The starting design is a 94-residue minibinder against basic phospholipase A2 nigroxin B from Micrurus nigrocinctus, and it meets this target with an N-terminal loop, two helices and the loop between them.

Target: NLIDFKNMIKCTNTRHWVSFTNYGCYCGYGGSGTPVDELDKCCQVHDKCYDTAKHVCKCSPSMTMYSYDCSEGKLTCKDNNTKCKDFVCNCDRTAALCFAKAPYNNKNFKIDPTKGCQ

Starting design: MFGLKDLSKEEVFIFAYRILEQYDDNDNIKMVLELLGDLLKRVDKKIAKAFKKVVKKNDKGDSKEDDDKLAKAAIKFIKKVFKKNSKKFRKAVN

In silico complex, binder last:
Amino acid sequence: NLIDFKNMIKCTNTRHWVSFTNYGCYCGYGGSGTPVDELDKCCQVHDKCYDTAKHVCKCSPSMTMYSYDCSEGKLTCKDNNTKCKDFVCNCDRTAALCFAKAPYNNKNFKIDPTKGCQ
Amino acid sequence: MFGLKDLSKEEVFIFAYRILEQYDDNDNIKMVLELLGDLLKRVDKKIAKAFKKVVKKNDKGDSKEDDDKLAKAAIKFIKKVFKKNSKKFRKAVN
Repeated sequence: NLIDFKNMIKCTNTRHWVSFTNYGCYCGYGGSGTPVDELDKCCQVHDKCYDTAKHVCKCSPSMTMYSYDCSEGKLTCKDNNTKCKDFVCNCDRTAALCFAKAPYNNKNFKIDPTKGCQ
Repeated sequence: MFGLKDLSKEEVFIFAYRILEQYDDNDNIKMVLELLGDLLKRVDKKIAKAFKKVVKKNDKGDSKEDDDKLAKAAIKFIKKVFKKNSKKFRKAVN
């Protein structure tokens, strides 16, 4: 669920997790336009991953609790997840690791989507 | 990302409550409260405005004690508004 994802980000990133909740065209509320940078691409991929979970597994990714472990920055989805939980867990894991690698540009935080995401 | 756009009105309150309940010393409460204010705007602009006023009234400083008091005021508001409006928000989830 979203709390699980938040905790994955806290475990794998030094930047505060709220920094990723309204960034570029896809991080947080976004869903249109060309991603503004590599971090925004991480979010676009994550959005598509969640869409797949909703349509294929018919589960609510934001509310699906899964089993994961994060020890010293090593993030793993556990084997005891059902198919849908495992899919969502890996959506979130991939995004958290993607965020850790991508450059962060402060100018892209809280952009106006009507002026750059059409 | 986060699925924030897909949260129902009820789920926004559940998320807000859980975030504030689990807030710890490593969180930036003011960043968290700004996010929560923005999310509440999707529920009801009047509620979001009231939330932001509660935050502003209780923002006394930057100490750990000041942050704890601010978080407590915010969670109290979230509980009160959800209890008062739960029937309305549950129907809106449809």

The binder's M1 and F2 lie among largely hydrophobic residues around target F5. Helix 1 covers target L2 and I3, the following loop pairs acidic side chains with target K10, and helix 2 runs past target W17, V18, Y29 and K110. All structures and binding effects described here are computed predictions, and none has been measured.

The first design mutates E to H at position 34 in helix 2, where the glutamate forms a salt bridge with target K110. This mutation is expected to leave binding about as it is. The histidine hydrogen-bonds to the same lysine, which may compensate for the lost charge pair. The start remains the incumbent, the best design so far and the basis for the next.

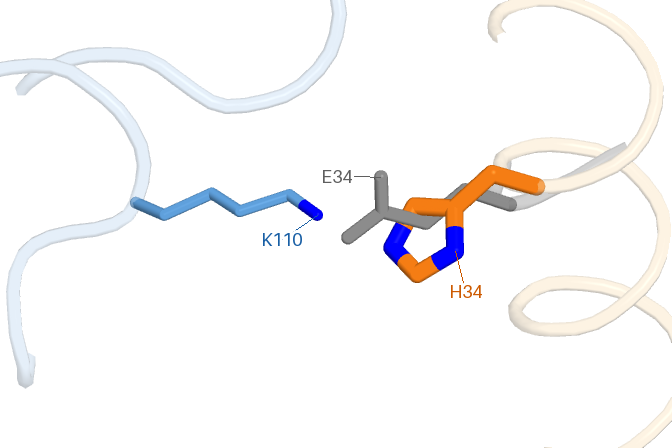
E to H at position 34 beside target K110, with the old side chain gray, the new one orange and the target blue. In every panel, a dashed line is a polar contact in that particular model; a bond that most other predictions lack is treated as absent in the text.

Loop residue D27 of the binder forms a salt bridge with target K10 and a hydrogen bond with target W17. Assuming the binder acquires D to E at position 27, the modelled complex will be about as stable as before. Glutamate keeps both interactions and adds a hydrogen bond to target H16, suggesting that either acid fits. The incumbent keeps aspartate.

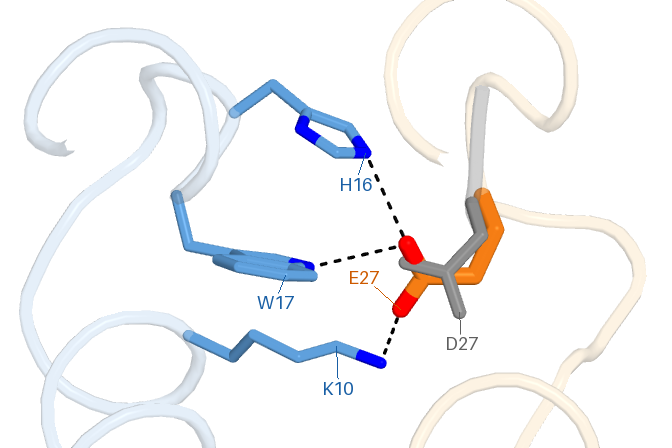
D to E at position 27, with target K10, H16 and W17.

In helix 1, I to W at position 19 replaces a side chain resting against target I3, K6 and W17. Computed scoring places this design level with the incumbent, and it is set aside. Tryptophan retains those neighbours and reaches target L2, so the site apparently accepts extra bulk without rewarding it.

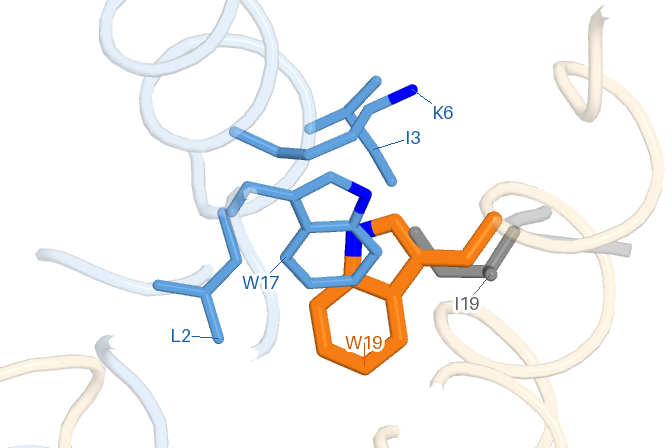
I to W at position 19, with target L2, I3, K6 and W17.

Mutating L to R at position 39 puts a charge where helix 2 leans on target Y29. The predicted outcome is an essentially unchanged complex, so leucine stays. Arginine exchanges the ring contact for a hydrogen bond to the backbone of target T21, plausibly an even trade.

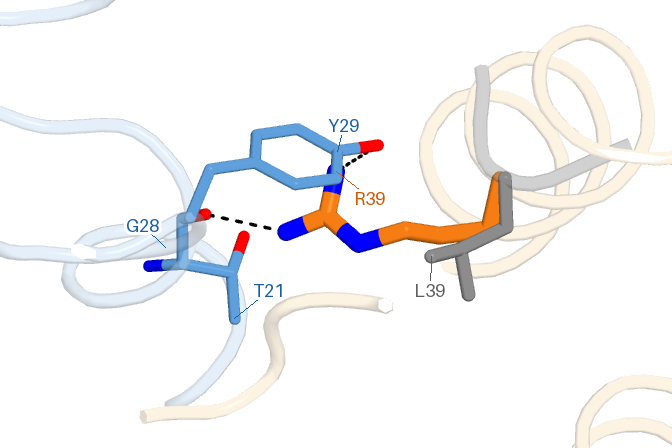
L to R at position 39, with target T21, G28 and Y29.

The next design mutates V to I at position 32, where the helix 2 valine only grazes target H16, W17 and V18. This is expected to improve binding, and the design becomes the incumbent. Isoleucine settles against target H16 and W17, its extra carbon probably filling space that valine leaves beside the rings.

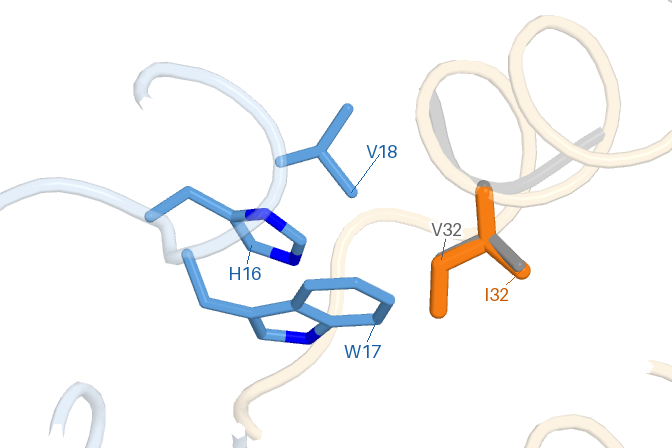
V to I at position 32, with target H16, W17 and V18.

Q to V at position 22 comes together with D to N at position 38. The glutamine hydrogen-bonds to target K6 and N7, while the aspartate pairs with target K110. With both mutations, the complex is predicted to be less stable, and neither is kept. Valine only brushes target K6, and asparagine scarcely reaches target Y29. The lost polar interactions are the likely cost, though this design cannot apportion it.

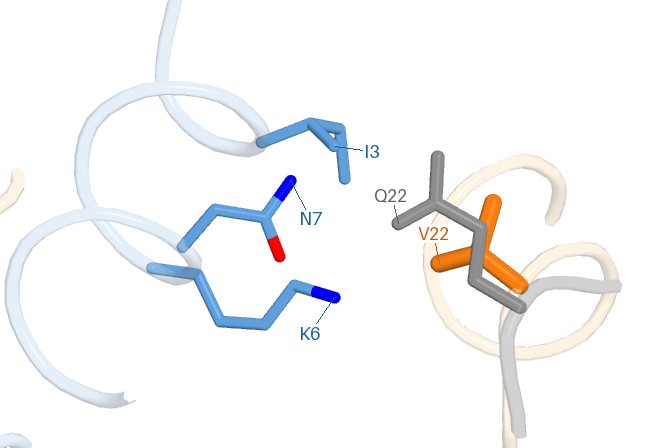
Q to V at position 22, with target I3, K6 and N7.

L to S at position 35 alters a helix 2 residue nestled against target W17, V18 and T21. The prediction places it below the incumbent. Serine hydrogen-bonds to target T21 but gives up the nonpolar contacts, and a small polar group seems a poor substitute for leucine over this hydrophobic patch.

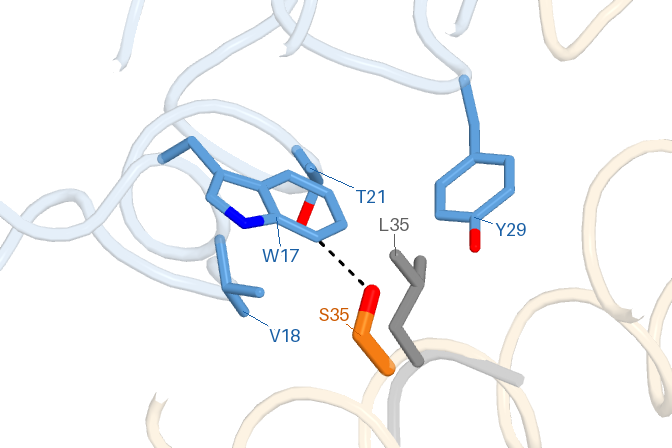
L to S at position 35, with target W17, V18, T21 and Y29.

R to A at position 18 shortens a helix 1 side chain that touches target I3. The computed outcome leaves the complex much as it was, and arginine is retained. Alanine still touches target I3, which suggests that the long charged end contributes little.

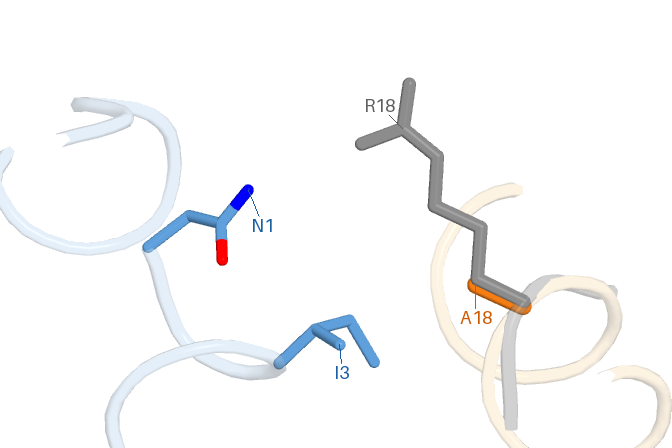
R to A at position 18, with target N1 and I3.

Another design mutates D to Y at position 27, where the incumbent's aspartate pairs with target K10 and hydrogen-bonds to target H16 and W17. The mutation is expected to weaken binding greatly. Tyrosine lies against target H16 with none of those polar interactions, and binder N28 and M31 lose their hold on that histidine. The aspartate may therefore also help to position its neighbours.

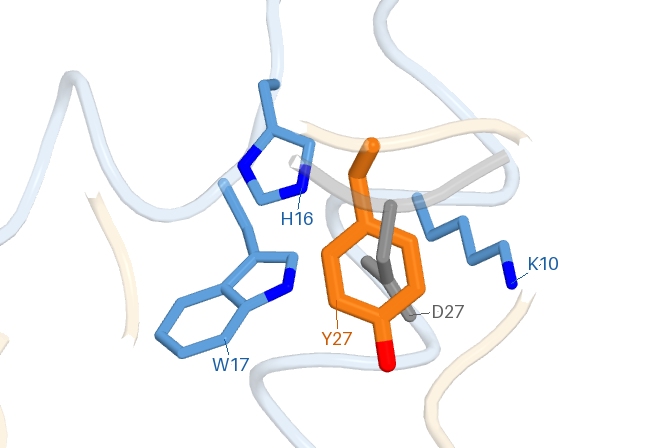
D to Y at position 27, with target K10, H16 and W17.

F to S at position 2 is combined with E to D at position 34. The phenylalanine sits among target L2, F5, K6, I9 and T21, and the glutamate pairs with target K110. Assuming the binder acquires both, the modelled complex will be more stable, and both are carried forward. Serine hydrogen-bonds to target H46 and D47, binder M1 gains target L2, I9 and W17, and the shorter acid keeps the salt bridge. Methionine may be taking over the hydrophobic role while serine adds polar anchoring, but neither mutation is tested alone.

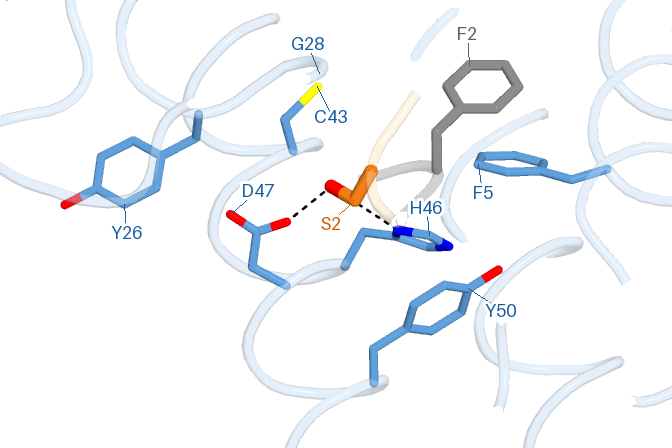
F to S at position 2, with target residues including F5, H46 and D47.

On this new incumbent, D to Y at position 27 recurs, again replacing an aspartate engaged with target K10, H16 and W17. Computed scoring places it far below the incumbent. The ring now touches target K10 as well as H16, but mere contact apparently cannot replace the salt bridge and hydrogen bonds.

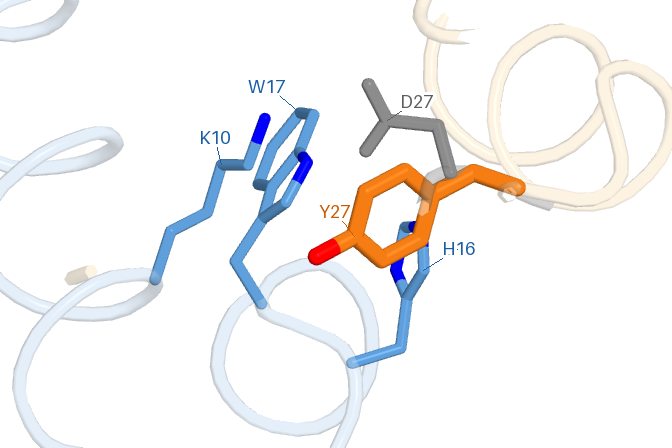
D to Y at position 27, beside target K10, H16 and W17.

Q to N at position 22 shortens the helix 1 amide that hydrogen-bonds to target K6. The predicted outcome is a complex of similar stability, and glutamine stays. Asparagine makes no lasting contact with the target, so that bond looks dispensable. This hints that the earlier paired loss arose at binder position 38, although valine at 22 could carry its own penalty.

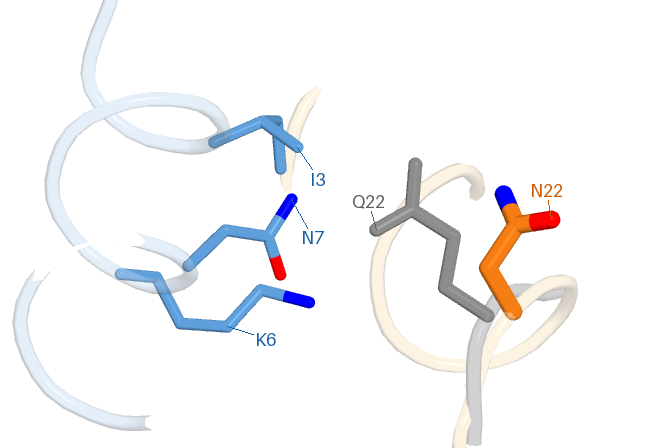
Q to N at position 22, with target I3, K6 and N7.

E to D at position 11 accompanies D to S at position 27. The helix 1 glutamate rests on target M63, and the loop aspartate holds target K10, H16 and W17. Together the mutations are expected to weaken binding. Binder D11 keeps its contact, whereas S27 only skims target H16, from which binder N28 and M31 also detach. The contacts point to position 27 as the likelier cause, without isolating it.

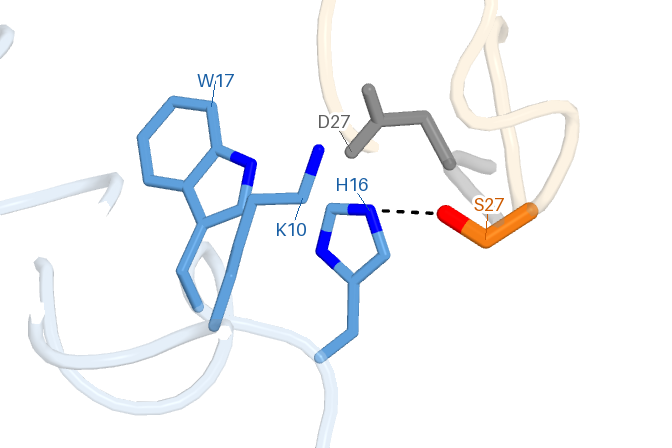
D to S at position 27, with target K10, H16 and W17.

F to G at position 82 removes a helix 4 side chain that has no persistent contact with the target. With this mutation the complex is predicted to be more stable, and the design becomes the incumbent. Glycine makes no such contact either. Elsewhere, binder M1 gains target F20, while binder S2, G3 and K5 each lose some contact. These shifts do not explain the result.

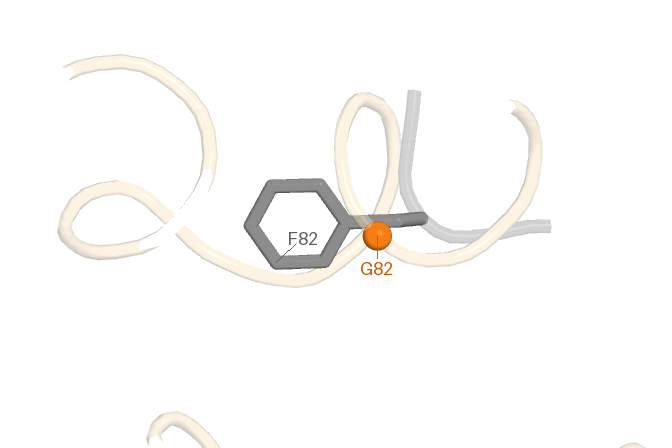
F to G at position 82, with no target residue close enough to draw.

L to I at position 4 is paired with I to Y at position 32. The loop leucine contacts target T21, G28 and Y29, and the isoleucine lies against target W17. The prediction places this design below the incumbent. Binder I4 loses target G28, while Y32 spreads over target H16, W17 and V18 and hydrogen-bonds to the tryptophan. Other contacts rearrange, including the loss of binder S2's hydrogen bond to target H46. Either the altered branching or the larger ring could disturb the fit.

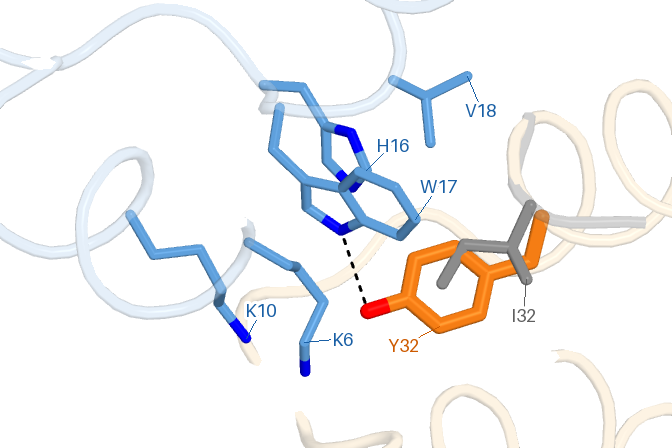
I to Y at position 32, with target residues including H16, W17 and V18.

D to T at position 27 comes with R to V at position 42. The aspartate engages target K10, H16 and W17, and the helix 2 arginine lies along target Y29. The computed outcome is a strongly destabilized complex. Valine still reaches target Y29, but threonine hardly meets target H16, and binder L4 loses target T21 and Y29. The missing carboxylate probably matters, although the valine may add to the loss.

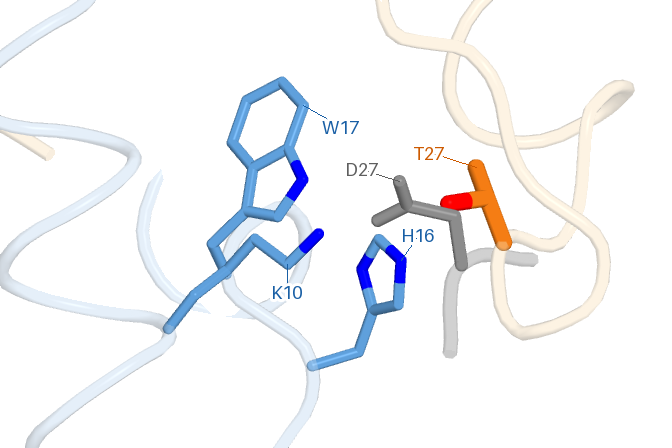
D to T at position 27, with target K10, H16 and W17.

The best design overall carries F to S at position 2, V to I at position 32, E to D at position 34 and F to G at position 82. It is predicted to bind far better than the start, and its interface is modelled with confidence.

Final design: MSGLKDLSKEEVFIFAYRILEQYDDNDNIKMILDLLGDLLKRVDKKIAKAFKKVVKKNDKGDSKEDDDKLAKAAIKFIKKVGKKNSKKFRKAVN

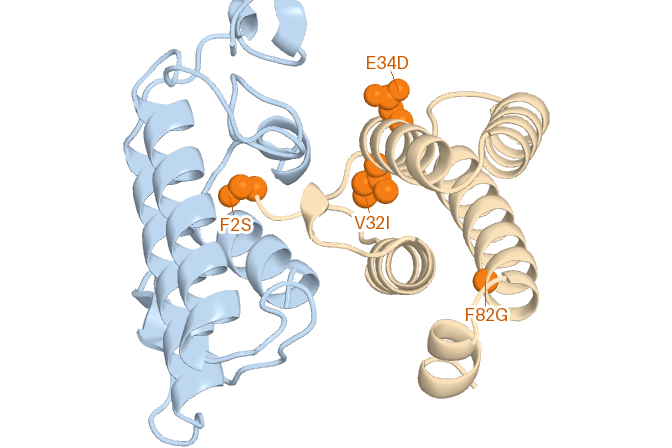
The whole final complex, with the target pale blue, the binder pale orange and side chains that differ from the start as orange spheres.

Against this target, the predictions most clearly favor an acid at binder position 27, facing target K10, H16 and W17. Aspartate and glutamate both serve, whereas every design with tyrosine, serine or threonine there falls behind. They also favor aliphatic side chains around target W17, with isoleucine at binder position 32 and leucine at 35. At the N-terminus, the preferred arrangement has M1 in the hydrophobic site around target F5 and S2 bonded to target H46 and D47, although the evidence for serine comes from paired mutations. Acids at binder positions 34 and 38 meet target K110, with histidine tolerated at 34.

Binder positions 18, 19, 22 and 39 each accept a substitution with little predicted effect, and glycine at 82 is favored for reasons the interface does not reveal. The changes to avoid are removing the carboxylate at 27 and placing a small polar residue at 35, along with the combinations of valine at 22 with asparagine at 38 and of isoleucine at 4 with tyrosine at 32.